# Shaping a nanobody against a bacteriocin immunity protein

The starting design is a 118-residue nanobody that sits against a largely helical face of a bacteriocin immunity protein from Companilactobacillus.

Target: MKKEAKLDLINNLLNELNSTLDNKDAKNFVFIAYSVINKPEKISMRVKEIPDALDELDRNFIALSQNDYHFSDESMKVYRQLRKLALSKFGHGWGGLIAAKLW

Starting nanobody: QVQLQESGGGLVQAGGSLRLSCAASAALSSFEYVGWYRQAPGKERAAAAAAMIIGRTSAADSVKGRFTISRDNAKNTVYLQMNSLKPEDTAVYYCAALRDGGGMTLYWGQGTQVTVSS

The predicted pose of the binder on its target:
């Protein structure tokens, strides 16, 4: 997949995820990931941010779930699509093992 | 088009303080989020000292208790007060502002260099 197309798909999913969230902290974590992925750099540099930005989002969403926030089915569906596009499971070993707590 | 201009960076000794400013060309209330981000030398990604305008603030764990965000609505300016600075705080610091109008629109400043010497 071309870098531009991957970045467009990730950005579309981040916008969709944001629209499904009703928690300000969850939205803030999405804003942070979006800002890093869309920093004022060339596309090749921005695409490199995707794994680590989504790792940080994953950690923050897990922390929200541990503090009694419940993600909607719609939010979870969009988030699964994001993870599928963005990452090898190696980079998300923690996310793969703890996905049950988030879901 | 929104313009963001950072200022206040410089060279400082470890343990010192700096205050960064981010002047916006639009009212701060027009943004969902205004925050401070940093990019350390030799790193490809930004670590954030993020904040919400309008009654909420947050900070990354690595800077919590040391960095404080504030604002002056009359000057359309957001501040980052940085205390107890450490060499690992050395970075280019960027102001970012976000509007959510059915899609996220992101505005960035040009950055200001902060260098903390031991």
């Amino acid at each position: 997949m071309k870098k531009e197309a991957k970045l467009d798909l990730i950005n579309n999913l981040l916008n969709e995820l944001n629209s499904t969230l009703d928690n300000k902290d969850a939205k803030n974590f999405v804003f942070i990931a979006y800002s890093v992925i869309n920093k004022p750099e060339k596309i090749s540099m921005r695409v490199k941010e995707i794994p680590d930005a989504l790792d940080e989002l994953d950690r923050n969403f897990i922390a929200l779930s541990q503090n009694d926030y419940h993600f909607s089915d719609e939010s979870m569906k969009v988030y699964r699509q994001l993870r599928k596009l963005a990452l090898s499971k190696f980079g998300h070993g923690w996310g793969g093992l703890i996905a049950a707590k988030l879901w | 088009q929104v313009q963001l201009q950072e200022s206040g960076g410089g060279l400082v000794q470890a343990g010192g303080s700096l205050r960064l400013s981010c002047a916006a060309s639009a009212a701060l209330s027009s943004f969902e989020y205004v925050g401070w981000y940093r990019q350390a030398p030799g790193k490809e990604r930004a670590a954030a000292a993020a904040a919400m305008i309008i009654g909420r603030t947050s900070a990354a764990d690595s800077v919590k208790g040391r960095f404080t965000i504030s604002r002056d609505n009359a000057k359309n300016t957001v501040y980052l007060q940085m205390n107890s600075l450490k060499p690992e705080d050395t970075a280019v610091y960027y102001c970012a502002a976000l509007r959510d109008g059915g899609g996220m629109t992101l505005y960035w400043g040009q950055g200001t260099q902060v260098t903390v010497s031991s």

Residues are numbered sequentially along each chain, without an antibody numbering scheme. The nanobody's CDR1 and CDR3 loops meet around target Phe31, CDR2 reaches target Asp25, and the framework lies against the stretch from target Ser35 to Asp52.

All complexes here are computer models, so the binding outcomes are predictions rather than measurements. Each variant carries swaps in the nanobody and is compared with the baseline, the best design so far.

## 1. What does M104Y do in CDR3?

Result: The swap is predicted to be very harmful. Met104 lies against target Leu14, Asn15, Asn18, Phe31 and Tyr34, and its backbone hydrogen-bonds to Asn15 and Tyr34. With tyrosine, no reliable pose emerges. A rigid ring may not fit where the flexible methionine does.

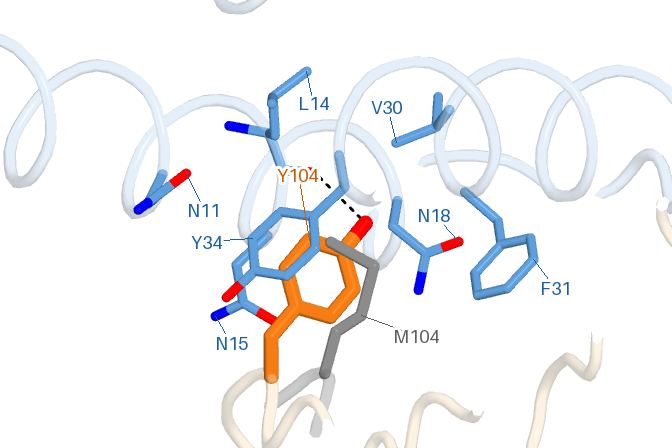
M104Y near target Leu14, Phe31 and Tyr34, with the old side chain gray, the new one orange and target residues blue. These views use one predicted model apiece and draw its polar contacts as dashes; the discussion ignores those that don't recur across predictions.

## 2. How do D100Y and M104L fare together?

Result: This variant is a far poorer predicted binder. It replaces both Asp100, which hydrogen-bonds to target Asn18, and the well-packed Met104, and cannot be placed confidently. Leucine is hydrophobic too, but branched; either swap could be responsible.

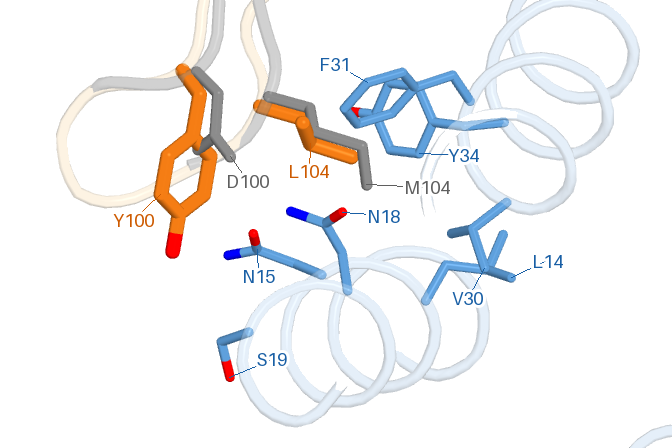
M104L and D100Y near target Asn18, Phe31 and Tyr34.

## 3. What follows from M52G and I53F in CDR2?

Result: The pair is predicted to be helpful and becomes the baseline. Neither position touches the target consistently before or after, and nanobody Leu106 loses contact with target Tyr34. The contacts do not explain the gain.

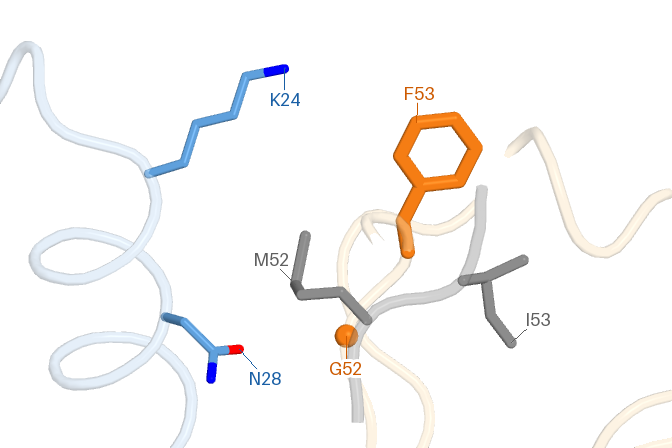
I53F and M52G near target Lys24 and Asn28.

## 4. What happens when L98V and L106V shorten two CDR3 side chains?

Result: The variant is a better predicted binder, and both swaps carry forward. Val98 keeps the contact with target Phe31, while Val106 adds Tyr34 to its contacts with Ser35 and Asn38. Compact side chains may let the loop settle closer. Elsewhere, nanobody Glu32 gains a salt bridge to target Lys24, though nanobody Glu44 approaches the like-charged target Glu49.

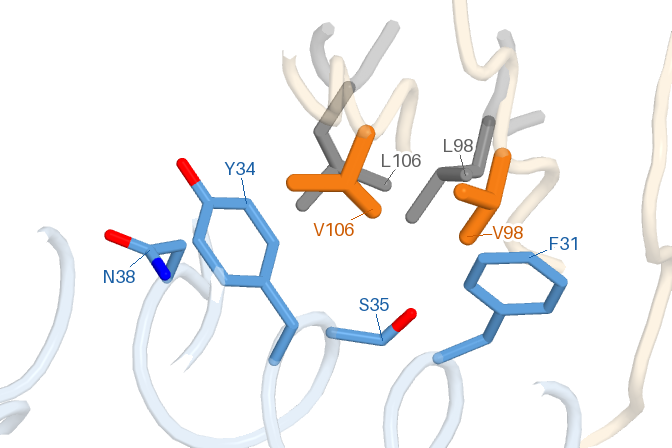
L106V and L98V near target Phe31, Tyr34, Ser35 and Asn38.

## 5. What is the effect of R56E and D100S?

Result: Together they are predicted to be very harmful. Arg56 has no consistent target contact in this baseline, Asp100 hydrogen-bonds to target Asn18, and the variant has no dependable pose. Serine may be too short for that bond, or Glu56 may be repelled by target Asp25.

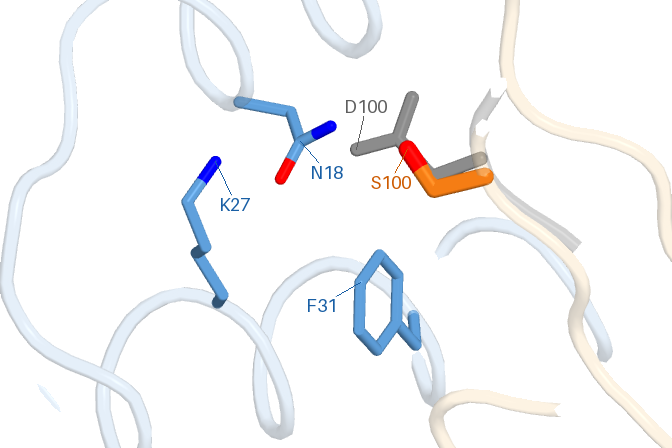
D100S laid onto the baseline pose near target Asn18, Lys27 and Phe31.

## 6. How does I54G affect the design?

Result: This single CDR2 swap gives a much poorer predicted binder. Ile54 has no regular contact with the target, yet the glycine variant finds no convincing pose. Glycine's extra backbone freedom may unsettle the loop.

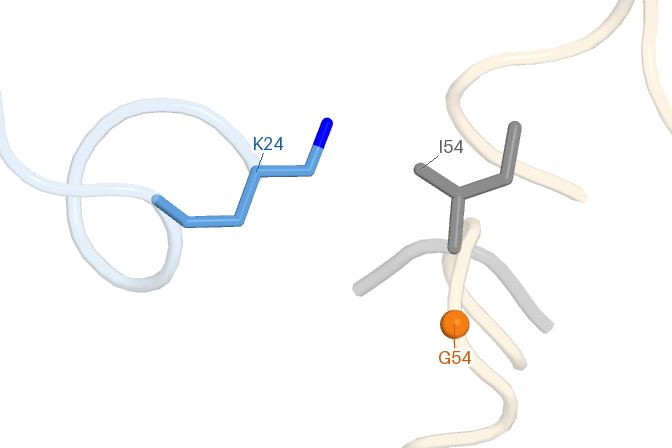
I54G laid onto the baseline pose near target Lys24.

## 7. What about Y33L with V98L?

Result: The combination is predicted to be very harmful. Tyr33 in CDR1 rests against target Asn28, Phe31 and Ile32, whereas Leu33 reaches only Phe31. Position 98 still touches Phe31, and nanobody Phe53 gains Ile32. Losing the Asn28 contact may matter, but the return to Leu98 could also contribute.

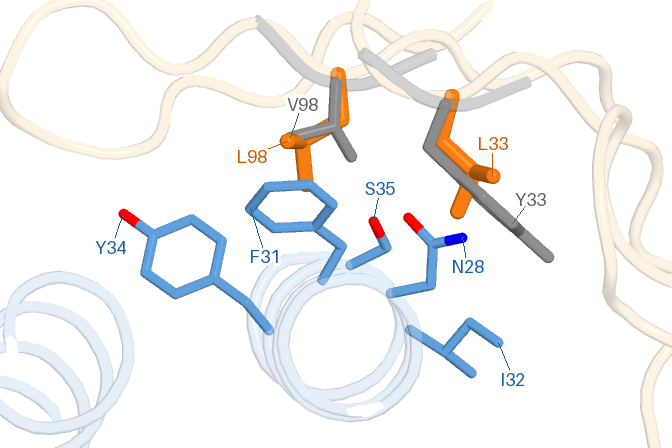
Y33L and V98L near target Asn28, Phe31 and Ile32.

## 8. Where do E32G and G103D lead?

Result: They make a far poorer predicted binder. Glu32 pairs with target Lys24 and leans on Phe31, while Gly103 grazes target Asn15. The variant's placement is uncertain. Glycine removes the side chain behind those CDR1 contacts, and aspartate may strain or crowd CDR3.

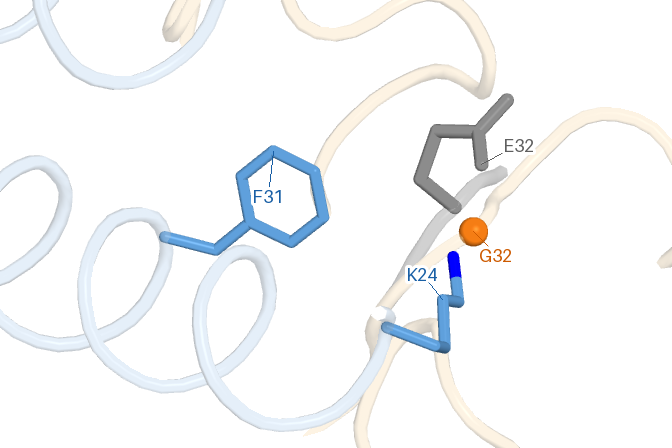
E32G laid onto the baseline pose near target Lys24 and Phe31.

## 9. What comes of I54V and V98P?

Result: A very harmful effect is predicted. Ile54 has no lasting target contact, Val98 sits against target Phe31, and the variant yields no trustworthy pose. Proline restricts the backbone and could distort CDR3, though its effect is not separated from that of Val54.

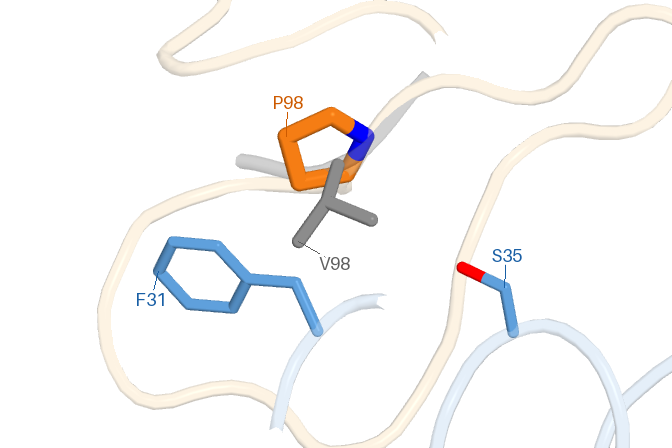
V98P laid onto the baseline pose near target Phe31 and Ser35.

## 10. What does Y33N change?

Result: The swap is predicted to be helpful and joins the baseline. Asn33 gives up tyrosine's contact with target Ile32, keeps Phe31, and hydrogen-bonds to Asn28 instead of merely resting on it. A polar group able to engage Asn28, which leucine lacks, may matter more here than bulk.

In the framework, Glu44 and Arg45 form salt bridges with target Lys48 and Asp52, and Ala46 gains a backbone hydrogen bond to target Glu49. The like-charge encounter disappears, as does nanobody Glu32's bridge to target Lys24.

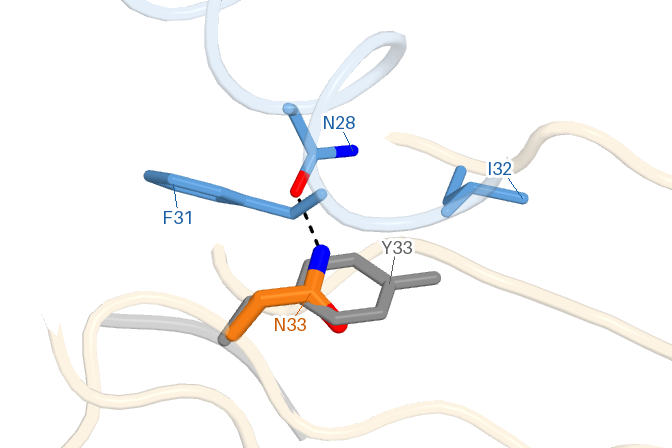
Y33N near target Asn28, Phe31 and Ile32.

## 11. How do E32I, S58F and M104H combine?

Result: This variant is a much poorer predicted binder. In the baseline, Glu32 contacts target Phe31, Ser58 brushes target Phe29, and Met104's partners include target Val30. No reliable pose remains after the swaps. A ring at 104 is again a suspect, but all three could contribute.

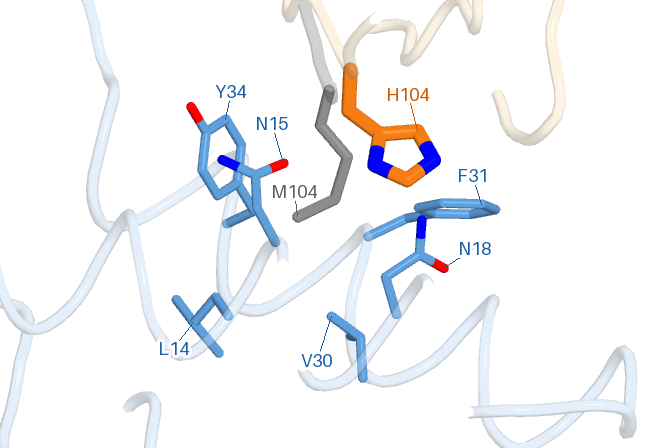
M104H laid onto the baseline pose near target Leu14, Val30, Phe31 and Tyr34.

## 12. What do A51V, G52M and I54L do to CDR2?

Result: The three give a better predicted binder and form the new baseline. Val51 keeps alanine's contact with target Ile32 while offering more hydrophobic surface. Leu54 newly reaches target Lys24, and the restored Met52 loses glycine's faint touch on Asn28. Nanobody Asp100 also gains contact with target Phe31. Closer packing may explain the gain, but no swap can be credited alone.

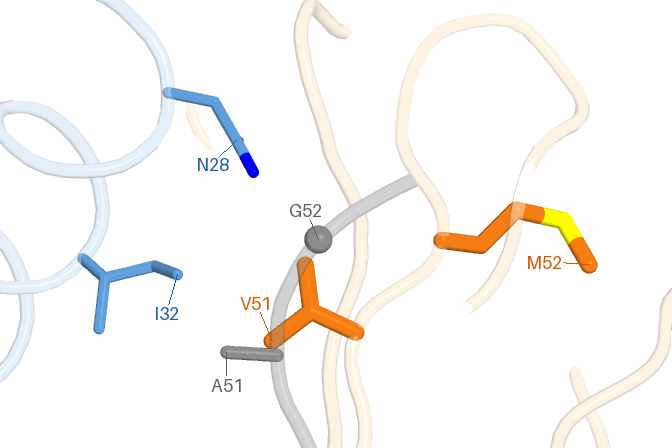
A51V and G52M near target Asn28 and Ile32.

## 13. What happens with V51S and D100H?

Result: These swaps are predicted to be very harmful. Val51 lies against target Ile32, and Asp100 engages Asn18 and Phe31; the variant cannot be positioned with confidence. Polar serine may suit isoleucine poorly, and histidine may not reproduce aspartate's hydrogen bond.

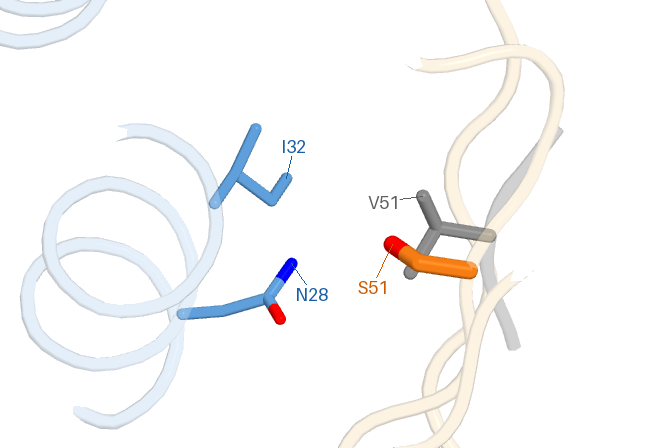
V51S near target Asn28 and Ile32.

## 14. How does the design respond to L54A and G103S?

Result: The pair is predicted to be harmless, ranking about level, so the baseline stays. Ala54 only skims target Lys24, and Ser103, like glycine, just brushes Asn15. Nanobody Phe53 trades target Lys24 and Phe31 for Asp25. Position 54 apparently does not need a large side chain, although glycine fares badly there.

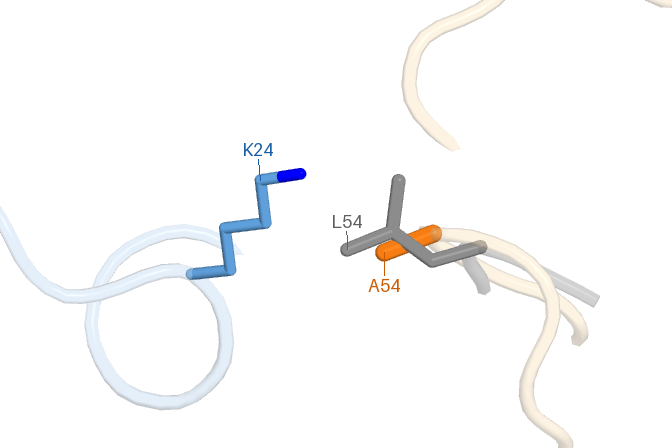
L54A near target Lys24.

## 15. What is the outcome of V51Y and R56K?

Result: The variant is a far poorer predicted binder. Tyr51 still contacts target Ile32, and Lys56 preserves the salt bridge that Arg56 makes to Asp25 in this baseline. However, the pose shifts, and nanobody Phe53 loses target Lys24 and Phe31. Tyrosine's bulk may displace the nanobody, though the lysine could share the blame.

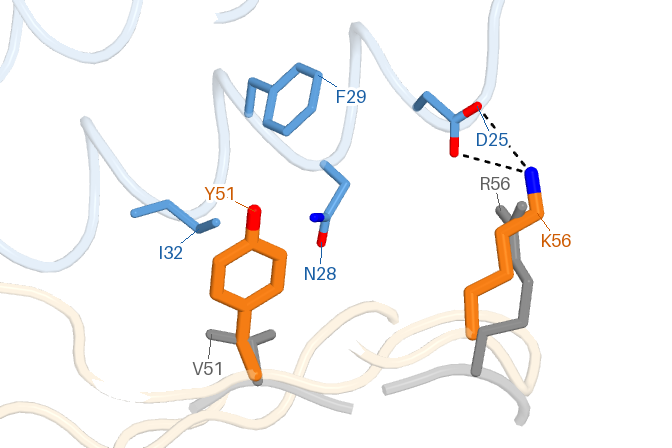
V51Y and R56K near target Asp25, Asn28 and Ile32.

## 16. What do V51L, F53N and V106P bring?

Result: The prediction is that they are very harmful. Val51 contacts target Ile32, Phe53 spans Lys24, Asn28 and Phe31, and Val106 meets Tyr34 and Ser35. The variant has no credible pose. Crowding at 51, loss of the ring at 53 and a constrained backbone at 106 are all possible causes.

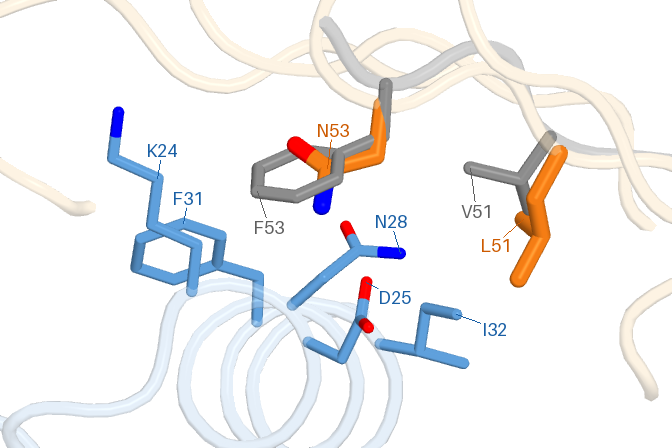
F53N and V51L laid onto the baseline pose near target Lys24, Asn28, Phe31 and Ile32.

## What does this target want from a binder?

The best design is variant 12, a far better predicted binder than the start, with a confidently modelled interface. It carries Y33N, A51V, I53F, I54L, L98V and L106V.

Final nanobody: QVQLQESGGGLVQAGGSLRLSCAASAALSSFENVGWYRQAPGKERAAAAAVMFLGRTSAADSVKGRFTISRDNAKNTVYLQMNSLKPEDTAVYYCAAVRDGGGMTVYWGQGTQVTVSS

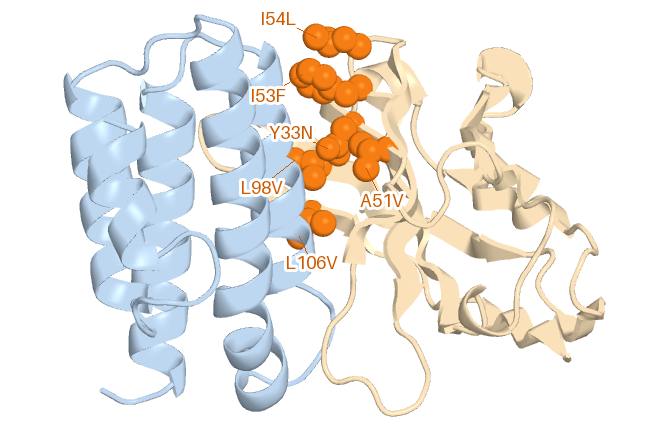
The final complex, with the target pale blue, the nanobody pale orange and side chains that differ from the start as orange spheres.

The predictions favor hydrophobic packing around target Phe31, Ile32 and Tyr34: flexible methionine at nanobody position 104, compact valines at 51, 98 and 106, and an aromatic ring at 53. Of these, only position 104 is tested alone.

Around that core, they favor polar partners, with nanobody Asn33 bonding to target Asn28 and Asp100 to target Asn18. Charges complement one another, as nanobody Arg56, Glu44 and Arg45 pair with target Asp25, Lys48 and Asp52, respectively. Framework Tyr37 and Trp108 cover target Ser35, although the framework is never varied.

The clearest things to avoid are tyrosine at 104 and glycine at 54. With less certainty, because the swaps come in groups, the predictions also disfavor replacing Glu32 or Asp100, putting proline at 98 or 106, and making position 51 polar or larger than valine.